Mutating a minibinder against a ribonuclease P protein

The target was the protein component of ribonuclease P, the enzyme that trims precursor tRNAs, from an Alphaproteobacteria bacterium. Its site combined helices, strands and loops, with many arginines and lysines around a few hydrophobic residues.

Target sequence: MGRKLETLKVRTDFLRVAGGGRRAAGRGLVVQAAPRPHQPSGAARIRVGFTASRKVGNAVVRNRAKRRLRAAAASVLPALGQPGTDYVLIARAGTADRPFAELVADLEAALRRIGGGGAPRPSGAGRASLSHEASGEAHQARH

The starting binder, a helical protein of 84 residues: DDDDDVDLDDFDEAFMDVIEDFFELVDENNLSARQTRELARRFAKQYRRIIRAAKESGGSSEEALARELLYILRQTYREVIAQQ

Predicted complex (target, then binder):
């Protein structure tokens, strides 16, 4: 059981996520994510928006692609999405016809690369940042 | 709502073309995360201005609006890369 999804509707929020967030592409979609610009309140909900440009196809193809992305998001984001995060899913030419299980797998893989519910990206490797270590723990704020 | 004055259902297709062109610019030119954020921030201000003007004038055609938005996106891109 996962969190409820809200729809991202304000167009400049799509632009904010596109410009300020993290991005990962799969074969059936592109995923973008950014934190909400204000403090989460209450349940720290997840918001998701869907886009399908004219380059994807005609209106029938675009609507089918968006419906399929909406279903994939509902299947995946409640469990793997980060609370208080805005997501935008972008259709690609093959989204409408890609097997649904593959579309779900694409989204899951993209979320892992973004860090949206999998293991955090390891930044604790002590390689390049040890030059400022006095005590051996180099992963704090630098001075 | 607060900033929903830019929520124009009649212009969804124009917006979708613009967001796709945004990503093509970022990908084809290998923009950094900082450049991408600056492009998005500057363009969002222009987008709000243009859409508000279109609503107040009683509506531009979607085709004319898309052309204006794409033109401004490209000009904004040039400004961002020129500030390197």
């Amino acid at each position: 059981m996962g969190r409820k999804l809200e729809t991202l509707k304000v167009r400049t929020d799509f632009l904010r996520v596109a410009g300020g967030g993290r991005r990962a592409a799969g074969r059936g979609l592109v995923v973008q994510a950014a934190p909400r610009p204000h403090q989460p309140s209450g349940a720290a909900r997840i918001r998701v928006g869907f886009t399908a440009s004219r380059k994807v196809g005609n209106a029938v193809v675009r609507n089918r692609a968006k419906r399929r992305l909406r279903a994939a998001a509902a299947s995946v984001l409640p469990a793997l999405g980060q609370p208080g995060t805005d997501y935008v899913l972008i259709a690609r030419a093959g989204t409408a016809d890609r097997p649904f299980a593959e579309l779900v797998a694409d989204l899951e893989a993209a979320l892992r690369r973004i860090g949206g519910g999998g293991a955090p990206r390891p930044s604790g490797a002590g390689r390049a940042s040890l030059s400022h270590e006095a005590s051996g723990e180099a992963h704090q704020a630098r001075h | 709502d607060d900033d929903d004055d830019v929520d124009l259902d009649d212009f969804d297709e124009a917006f979708m073309d613009v967001i796709e062109d945004f990503f093509e610019l970022v990908d084809e030119n290998n923009l950094s995360a900082r450049q991408t954020r600056e492009l998005a921030r500057r363009f969002a201000k222009q987008y709000r201005r243009i859409i508000r003007a279109a609503k107040e004038s009683g509506g531009s055609s979607e085709e004319a609006l898309a052309r204006e938005l794409l033109y401004i996106l490209r000009q904004t891109y040039r400004e961002v890369i020129a500030q390197q």

Every structure and effect described here was predicted by computer, and no binding was measured. Each trial mutated the binder and was compared with the parent, the best design up to that point.

Trial 1 changed isoleucine 19 to leucine and alanine 44 to isoleucine. Both original residues touched the target's Leu15, and Ile19 also met its Thr51. The pair was expected to enhance affinity greatly and became the parent. Leu19 lay against target Phe14 and Leu15, while Ile44 reached Thr12, Leu15 and Arg16. Fuller burial of this patch probably helped, though the mutations were not tested separately.

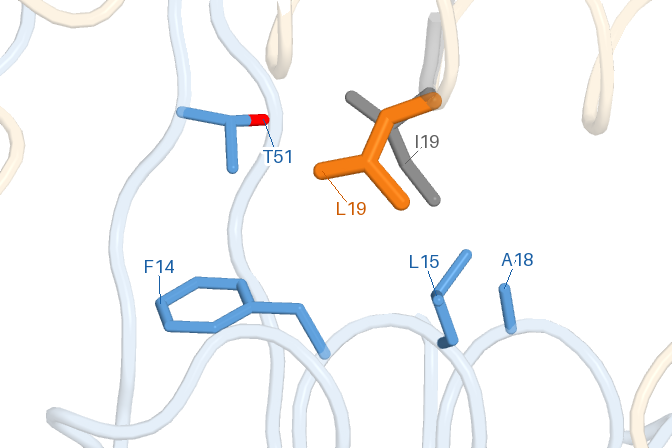
Isoleucine 19 to leucine near target Phe14, Leu15, Ala18 and Thr51, with the old side chain gray, the new one orange and target residues blue. Here and below, any dashes link polar atoms that lie close in one sampled model; the text goes by what most predictions agree on, which may be fewer bonds.

Trial 2 changed phenylalanine 15, which rested on the target's Arg11, Phe14 and Leu15, to tryptophan. The predicted effect was strongly negative. Tryptophan lost touch with Phe14, the binder moved, and its Tyr47 left target Leu15. The larger ring may not have fitted.

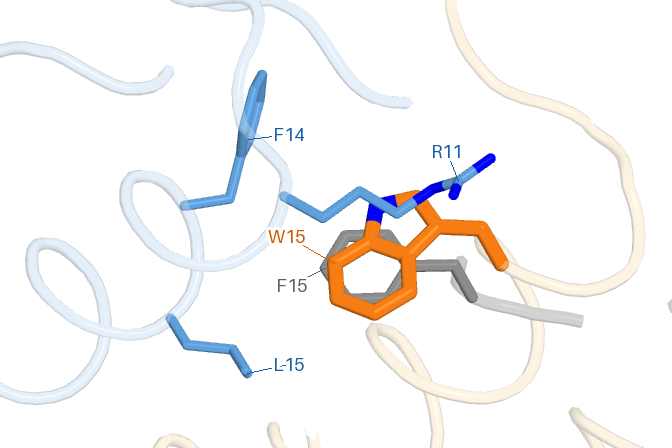
Phenylalanine 15 to tryptophan, with target Arg11, Phe14 and Leu15.

Trial 3 took the same phenylalanine 15 to valine. This was predicted to be severely damaging, and the binder could not be placed reliably. Valine was probably too short to span the surface, so the position seemed sensitive to size in both directions.

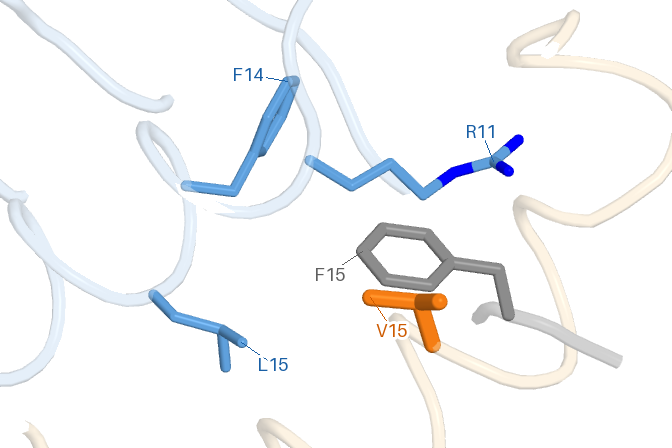
Phenylalanine 15 to valine, with target Arg11, Phe14 and Leu15.

Trial 4 combined aspartate 7 to phenylalanine, aspartate 17 to histidine and glutamate 20 to threonine. Asp7 grazed the target's Lys66, Asp17 formed a salt bridge with Arg54, and Glu20 bonded to Ser53 and Lys55. The set was expected to reduce affinity sharply. Phe7 found no lasting partner, His17 hydrogen-bonded to Arg54, and Thr20 only touched Ser53. Losing the salt bridges was a plausible cause, although binder Arg37 and Tyr47 also lost contacts.

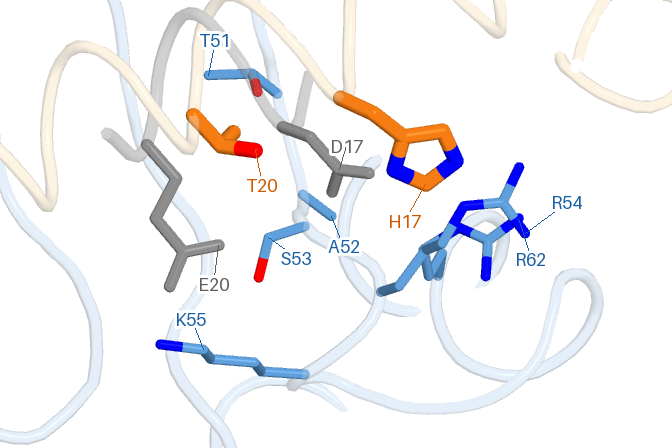
Glutamate 20 to threonine and aspartate 17 to histidine, near target Ser53, Arg54, Lys55 and Arg62.

Trial 5 changed glutamate 13 to aspartate, alanine 14 to glutamine and phenylalanine 23 to valine. Glu13 paired with the target's Arg54 and Arg62, Ala14 brushed Arg54, and Phe23 leaned on Arg23 and Ile90. The combination was predicted to be advantageous and was carried forward. The binder settled a little differently, with Asp13 keeping the Arg62 salt bridge and Gln14 and Val23 only skimming the target. These contacts did not explain the gain.

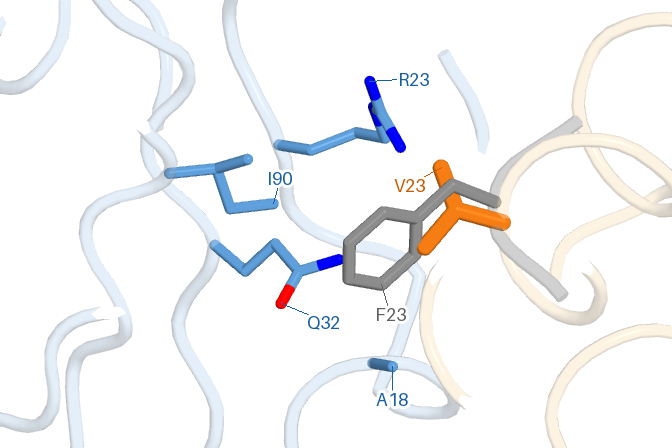
Phenylalanine 23 to valine, with target Ala18, Arg23, Gln32 and Ile90.

Trial 6 introduced aspartate 2 to tryptophan, aspartate 17 to glutamine and alanine 40 to histidine. Asp2 had no regular partner, Asp17 paired with the target's Arg54, and Ala40 lightly touched Leu15 and Gly19. The predicted effect was heavily negative. Trp2 reached target Arg11 and His40 met Leu15 and Arg16, but Gln17 disengaged, and binder Glu20 and Ile44 lost contacts. The new interactions apparently could not replace the old.

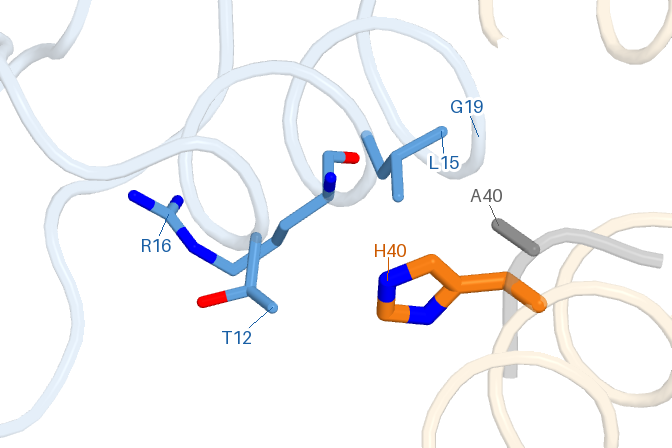
Alanine 40 to histidine, with target Thr12, Leu15, Arg16 and Gly19.

Trial 7 changed phenylalanine 15 to leucine, leucine 19 to isoleucine and phenylalanine 22 to leucine. The first two shared the target's Phe14 and Leu15, while Phe22 covered Ala18 and Gly19. A large reduction in affinity was expected. The binder docked differently, with position 15 just grazing target Arg11, Ile19 on Arg11 and Leu15, and Leu22 on Leu15. Removing the ring at 15 may have contributed, given the earlier valine result.

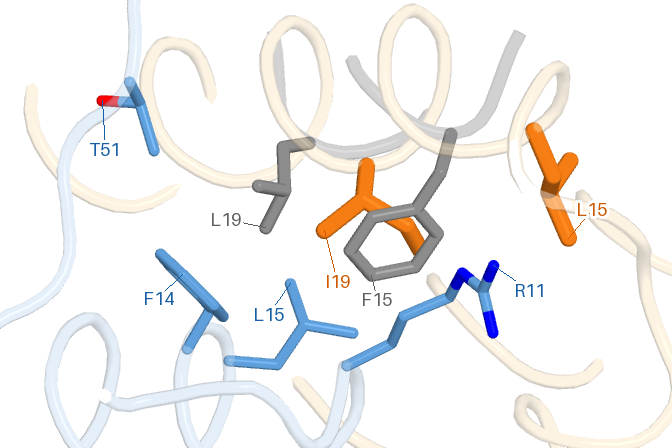
Leucine 19 to isoleucine and phenylalanine 15 to leucine, with target Arg11, Phe14, Leu15 and Thr51.

Trial 8 paired phenylalanine 15 to leucine with leucine 19 to methionine, both over the target's Phe14 and Leu15. This was predicted to be highly damaging. Position 15 lost its hold, and Met19 spread across target Arg11, Phe14 and Leu15. As the binder moved, its Arg48 gained target Thr12 and its Glu20 lost the Lys55 salt bridge. A flexible neighbor seemed unable to stand in for the ring.

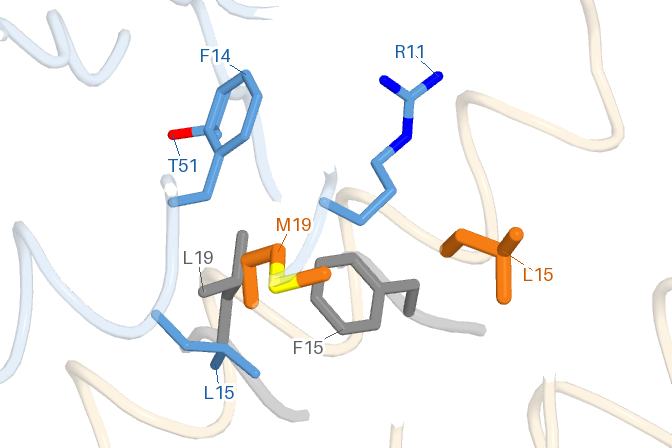
Leucine 19 to methionine and phenylalanine 15 to leucine, with target Arg11, Phe14, Leu15 and Thr51.

Trial 9 changed methionine 16, which lay against the target's Thr51 and Ser53, to aspartate. The mutation was expected to enhance affinity, and the variant became the parent. Asp16 kept Thr51, hydrogen-bonded to the backbone of Ala52 and formed a salt bridge with Lys66. With a shift in placement, binder Asp17 also gained a bond to the backbone of target Arg54. A short carboxylate probably satisfied polar groups that methionine could not.

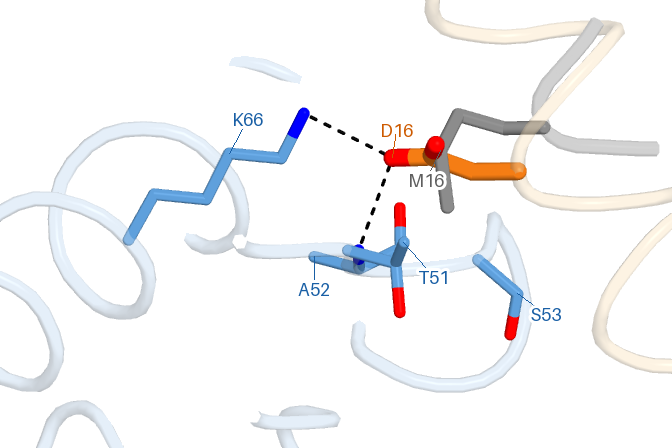
Methionine 16 to aspartate, with target Thr51, Ala52, Ser53 and Lys66.

Trial 10 changed aspartate 17 to tyrosine and glutamate 20 to leucine. Asp17 held the target's Arg54 by side chain and backbone, and Glu20 lay along Ser53 and Lys55. The predicted effect was markedly negative. The binder slid, leaving Tyr17 without a steady partner and Leu20 against target Ser53 and Ile90. Hydrophobic groups seemed a poor exchange for acids beside this basic stretch.

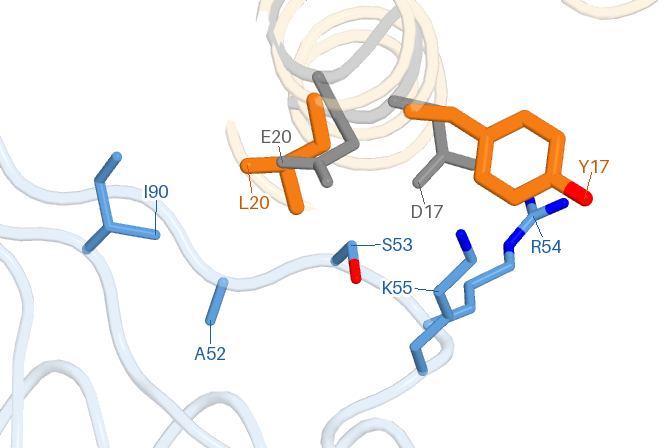
Glutamate 20 to leucine and aspartate 17 to tyrosine, near target Ser53, Arg54, Lys55 and Ile90.

Trial 11 combined aspartate 2 to tyrosine, phenylalanine 15 to leucine and tyrosine 47 to serine. Asp2 brushed the target's Val10, both rings touched Arg11 and Leu15, and Phe15 and Tyr47 also met Phe14 and Thr12, respectively. Affinity was expected to fall steeply. No dependable binding arrangement emerged, perhaps because both rings had left the same patch.

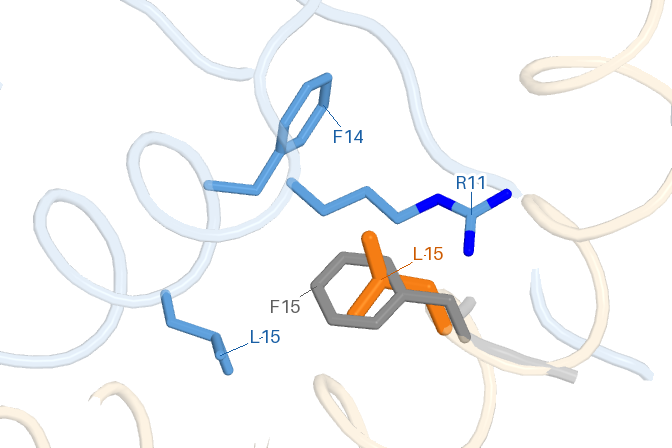
Phenylalanine 15 to leucine, with target Arg11, Phe14 and Leu15.

Trial 12 changed glutamate 24, a salt-bridge partner of the target's Lys55, to glutamine. It was predicted to be tolerated, with about equal standing, and the parent stayed. Gln24 only grazed the lysine, suggesting that this charge pair contributed little.

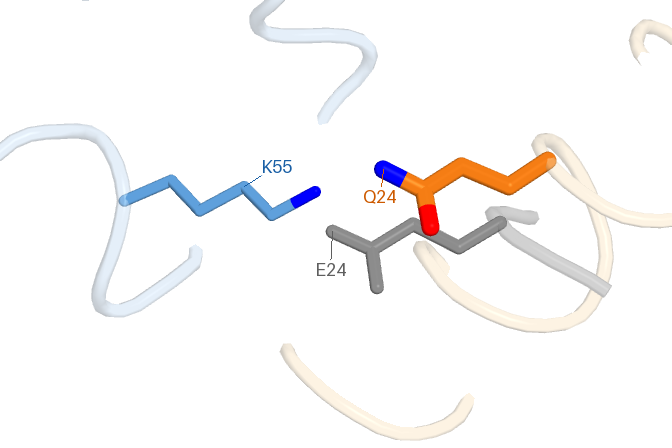
Glutamate 24 to glutamine, with target Lys55.

Trial 13 changed leucine 19 to isoleucine and alanine 40 to serine. Leu19 touched the target's Phe14 and Leu15, and Ala40 its Gly19. The predicted effect was neutral, and neither mutation was kept. Ile19 preserved those contacts and added Thr51, while Ser40 added a hydrogen bond to the backbone of target Leu15. Such conservative replacements apparently fitted, hinting that Ile44 had mattered more in trial 1.

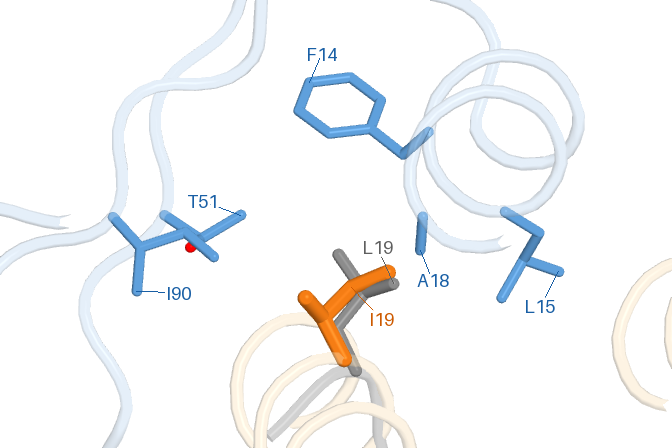
Leucine 19 to isoleucine, with target Phe14, Leu15, Ala18, Thr51 and Ile90.

Trial 14 changed aspartate 12 to glutamate and aspartate 16 to asparagine. Asp12 paired with the target's Arg11, and Asp16 bonded to Ala52 and Lys66. Together they were expected to reduce affinity. Glu12 switched to Lys66, and Asn16 kept only faint contacts with target Thr51, Ala52 and Ser53. Either the abandoned arginine or the lost bonds at 16 could have been responsible.

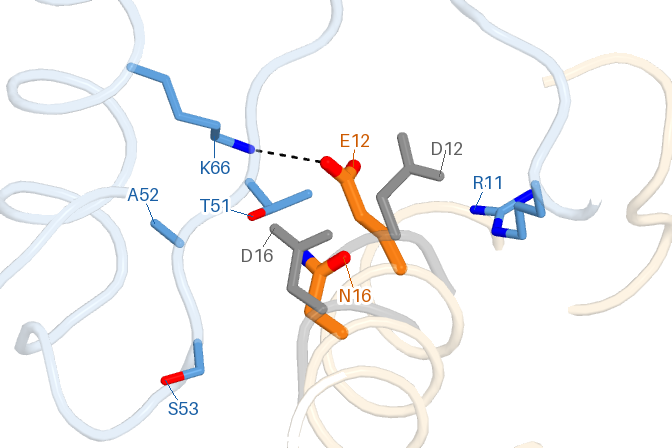
Aspartate 16 to asparagine and aspartate 12 to glutamate, near target Arg11, Ala52 and Lys66.

Trial 15 changed aspartate 16 to isoleucine and leucine 19 to glycine. Asp16 engaged the target's Thr51, Ala52 and Lys66, and Leu19 its Phe14 and Leu15. The pair was predicted to be very damaging, and the binder's position became uncertain. Isoleucine could not make the polar bonds, and glycine probably left a cavity and loosened the helix.

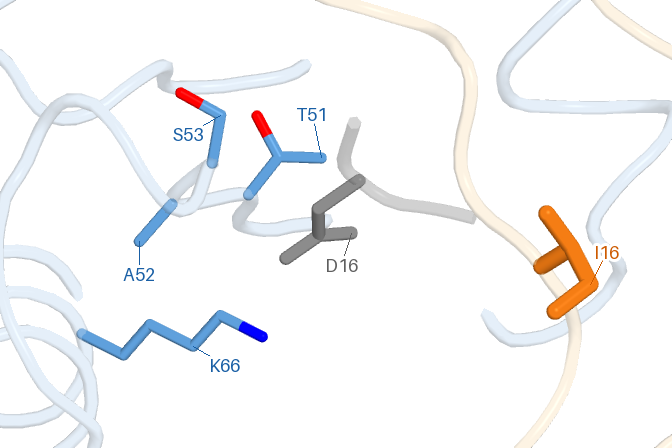
Aspartate 16 to isoleucine, overlaid on the parent's placement, with target Thr51, Ala52, Ser53 and Lys66.

Trial 16 changed aspartate 13 to asparagine and glutamate 62 to arginine. Asp13 formed a salt bridge with the target's Arg62, while binder Glu62 had no steady target contact. The predicted effect was positive, and both were kept. Asn13 lay against target Arg62 and hydrogen-bonded to it through its own backbone, while the new arginine stayed off the interface. Binder Leu8, Asp17 and Asp21 gained bonds to target Arg11, Arg62 and Arg54, respectively, though binder Arg48 left Thr12. This rearranged network may explain the gain, but neither mutation was isolated.

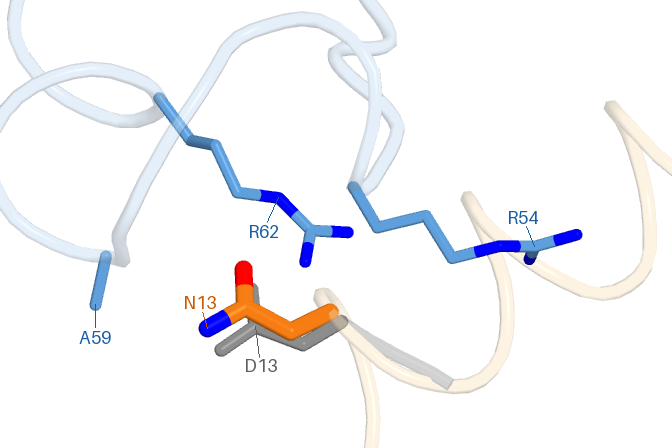
Aspartate 13 to asparagine, with target Arg54, Ala59 and Arg62.

That variant was the best overall, predicted to be far better than the start, with a confidently modelled interface. It carried Asn13, Gln14, Asp16, Leu19, Val23, Ile44 and Arg62.

Final sequence: DDDDDVDLDDFDNQFDDVLEDFVELVDENNLSARQTRELARRFIKQYRRIIRAAKESGGSSREALARELLYILRQTYREVIAQQ

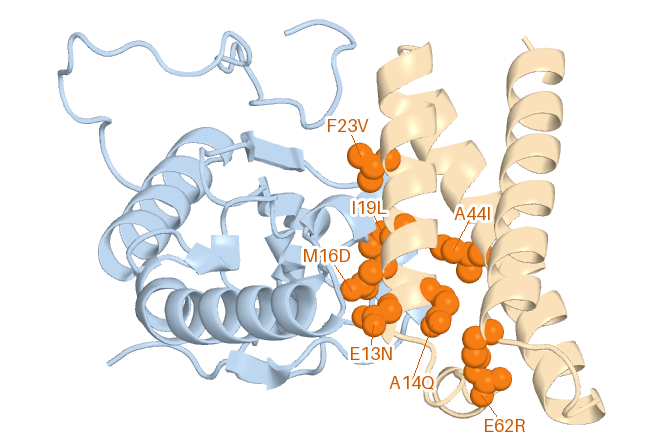
The final complex, with the target pale blue, the binder pale orange and side chains that differ from the start as orange spheres.

The predictions favored a binder that covered the target's Phe14 and Leu15 region with closely fitting hydrophobic groups: phenylalanine at 15, leucine or isoleucine at 19, and isoleucine at 44, supported by Phe22, Phe43 and Tyr47. Position 40 did well with a small residue. Alongside these, the predictions favored acids, most clearly Asp16 facing target Lys66 and the Ala52 backbone, together with Asp12 at Arg11, Asp17 at Arg54 and Glu20 at Lys55. Charge appeared dispensable at 13 and 24.

The changes to avoid were resizing Phe15, removing the side chain at 19 and replacing the acids at 16, 17 or 20. Every variant with such a change was predicted to be worse, although only those at position 15 were tested alone.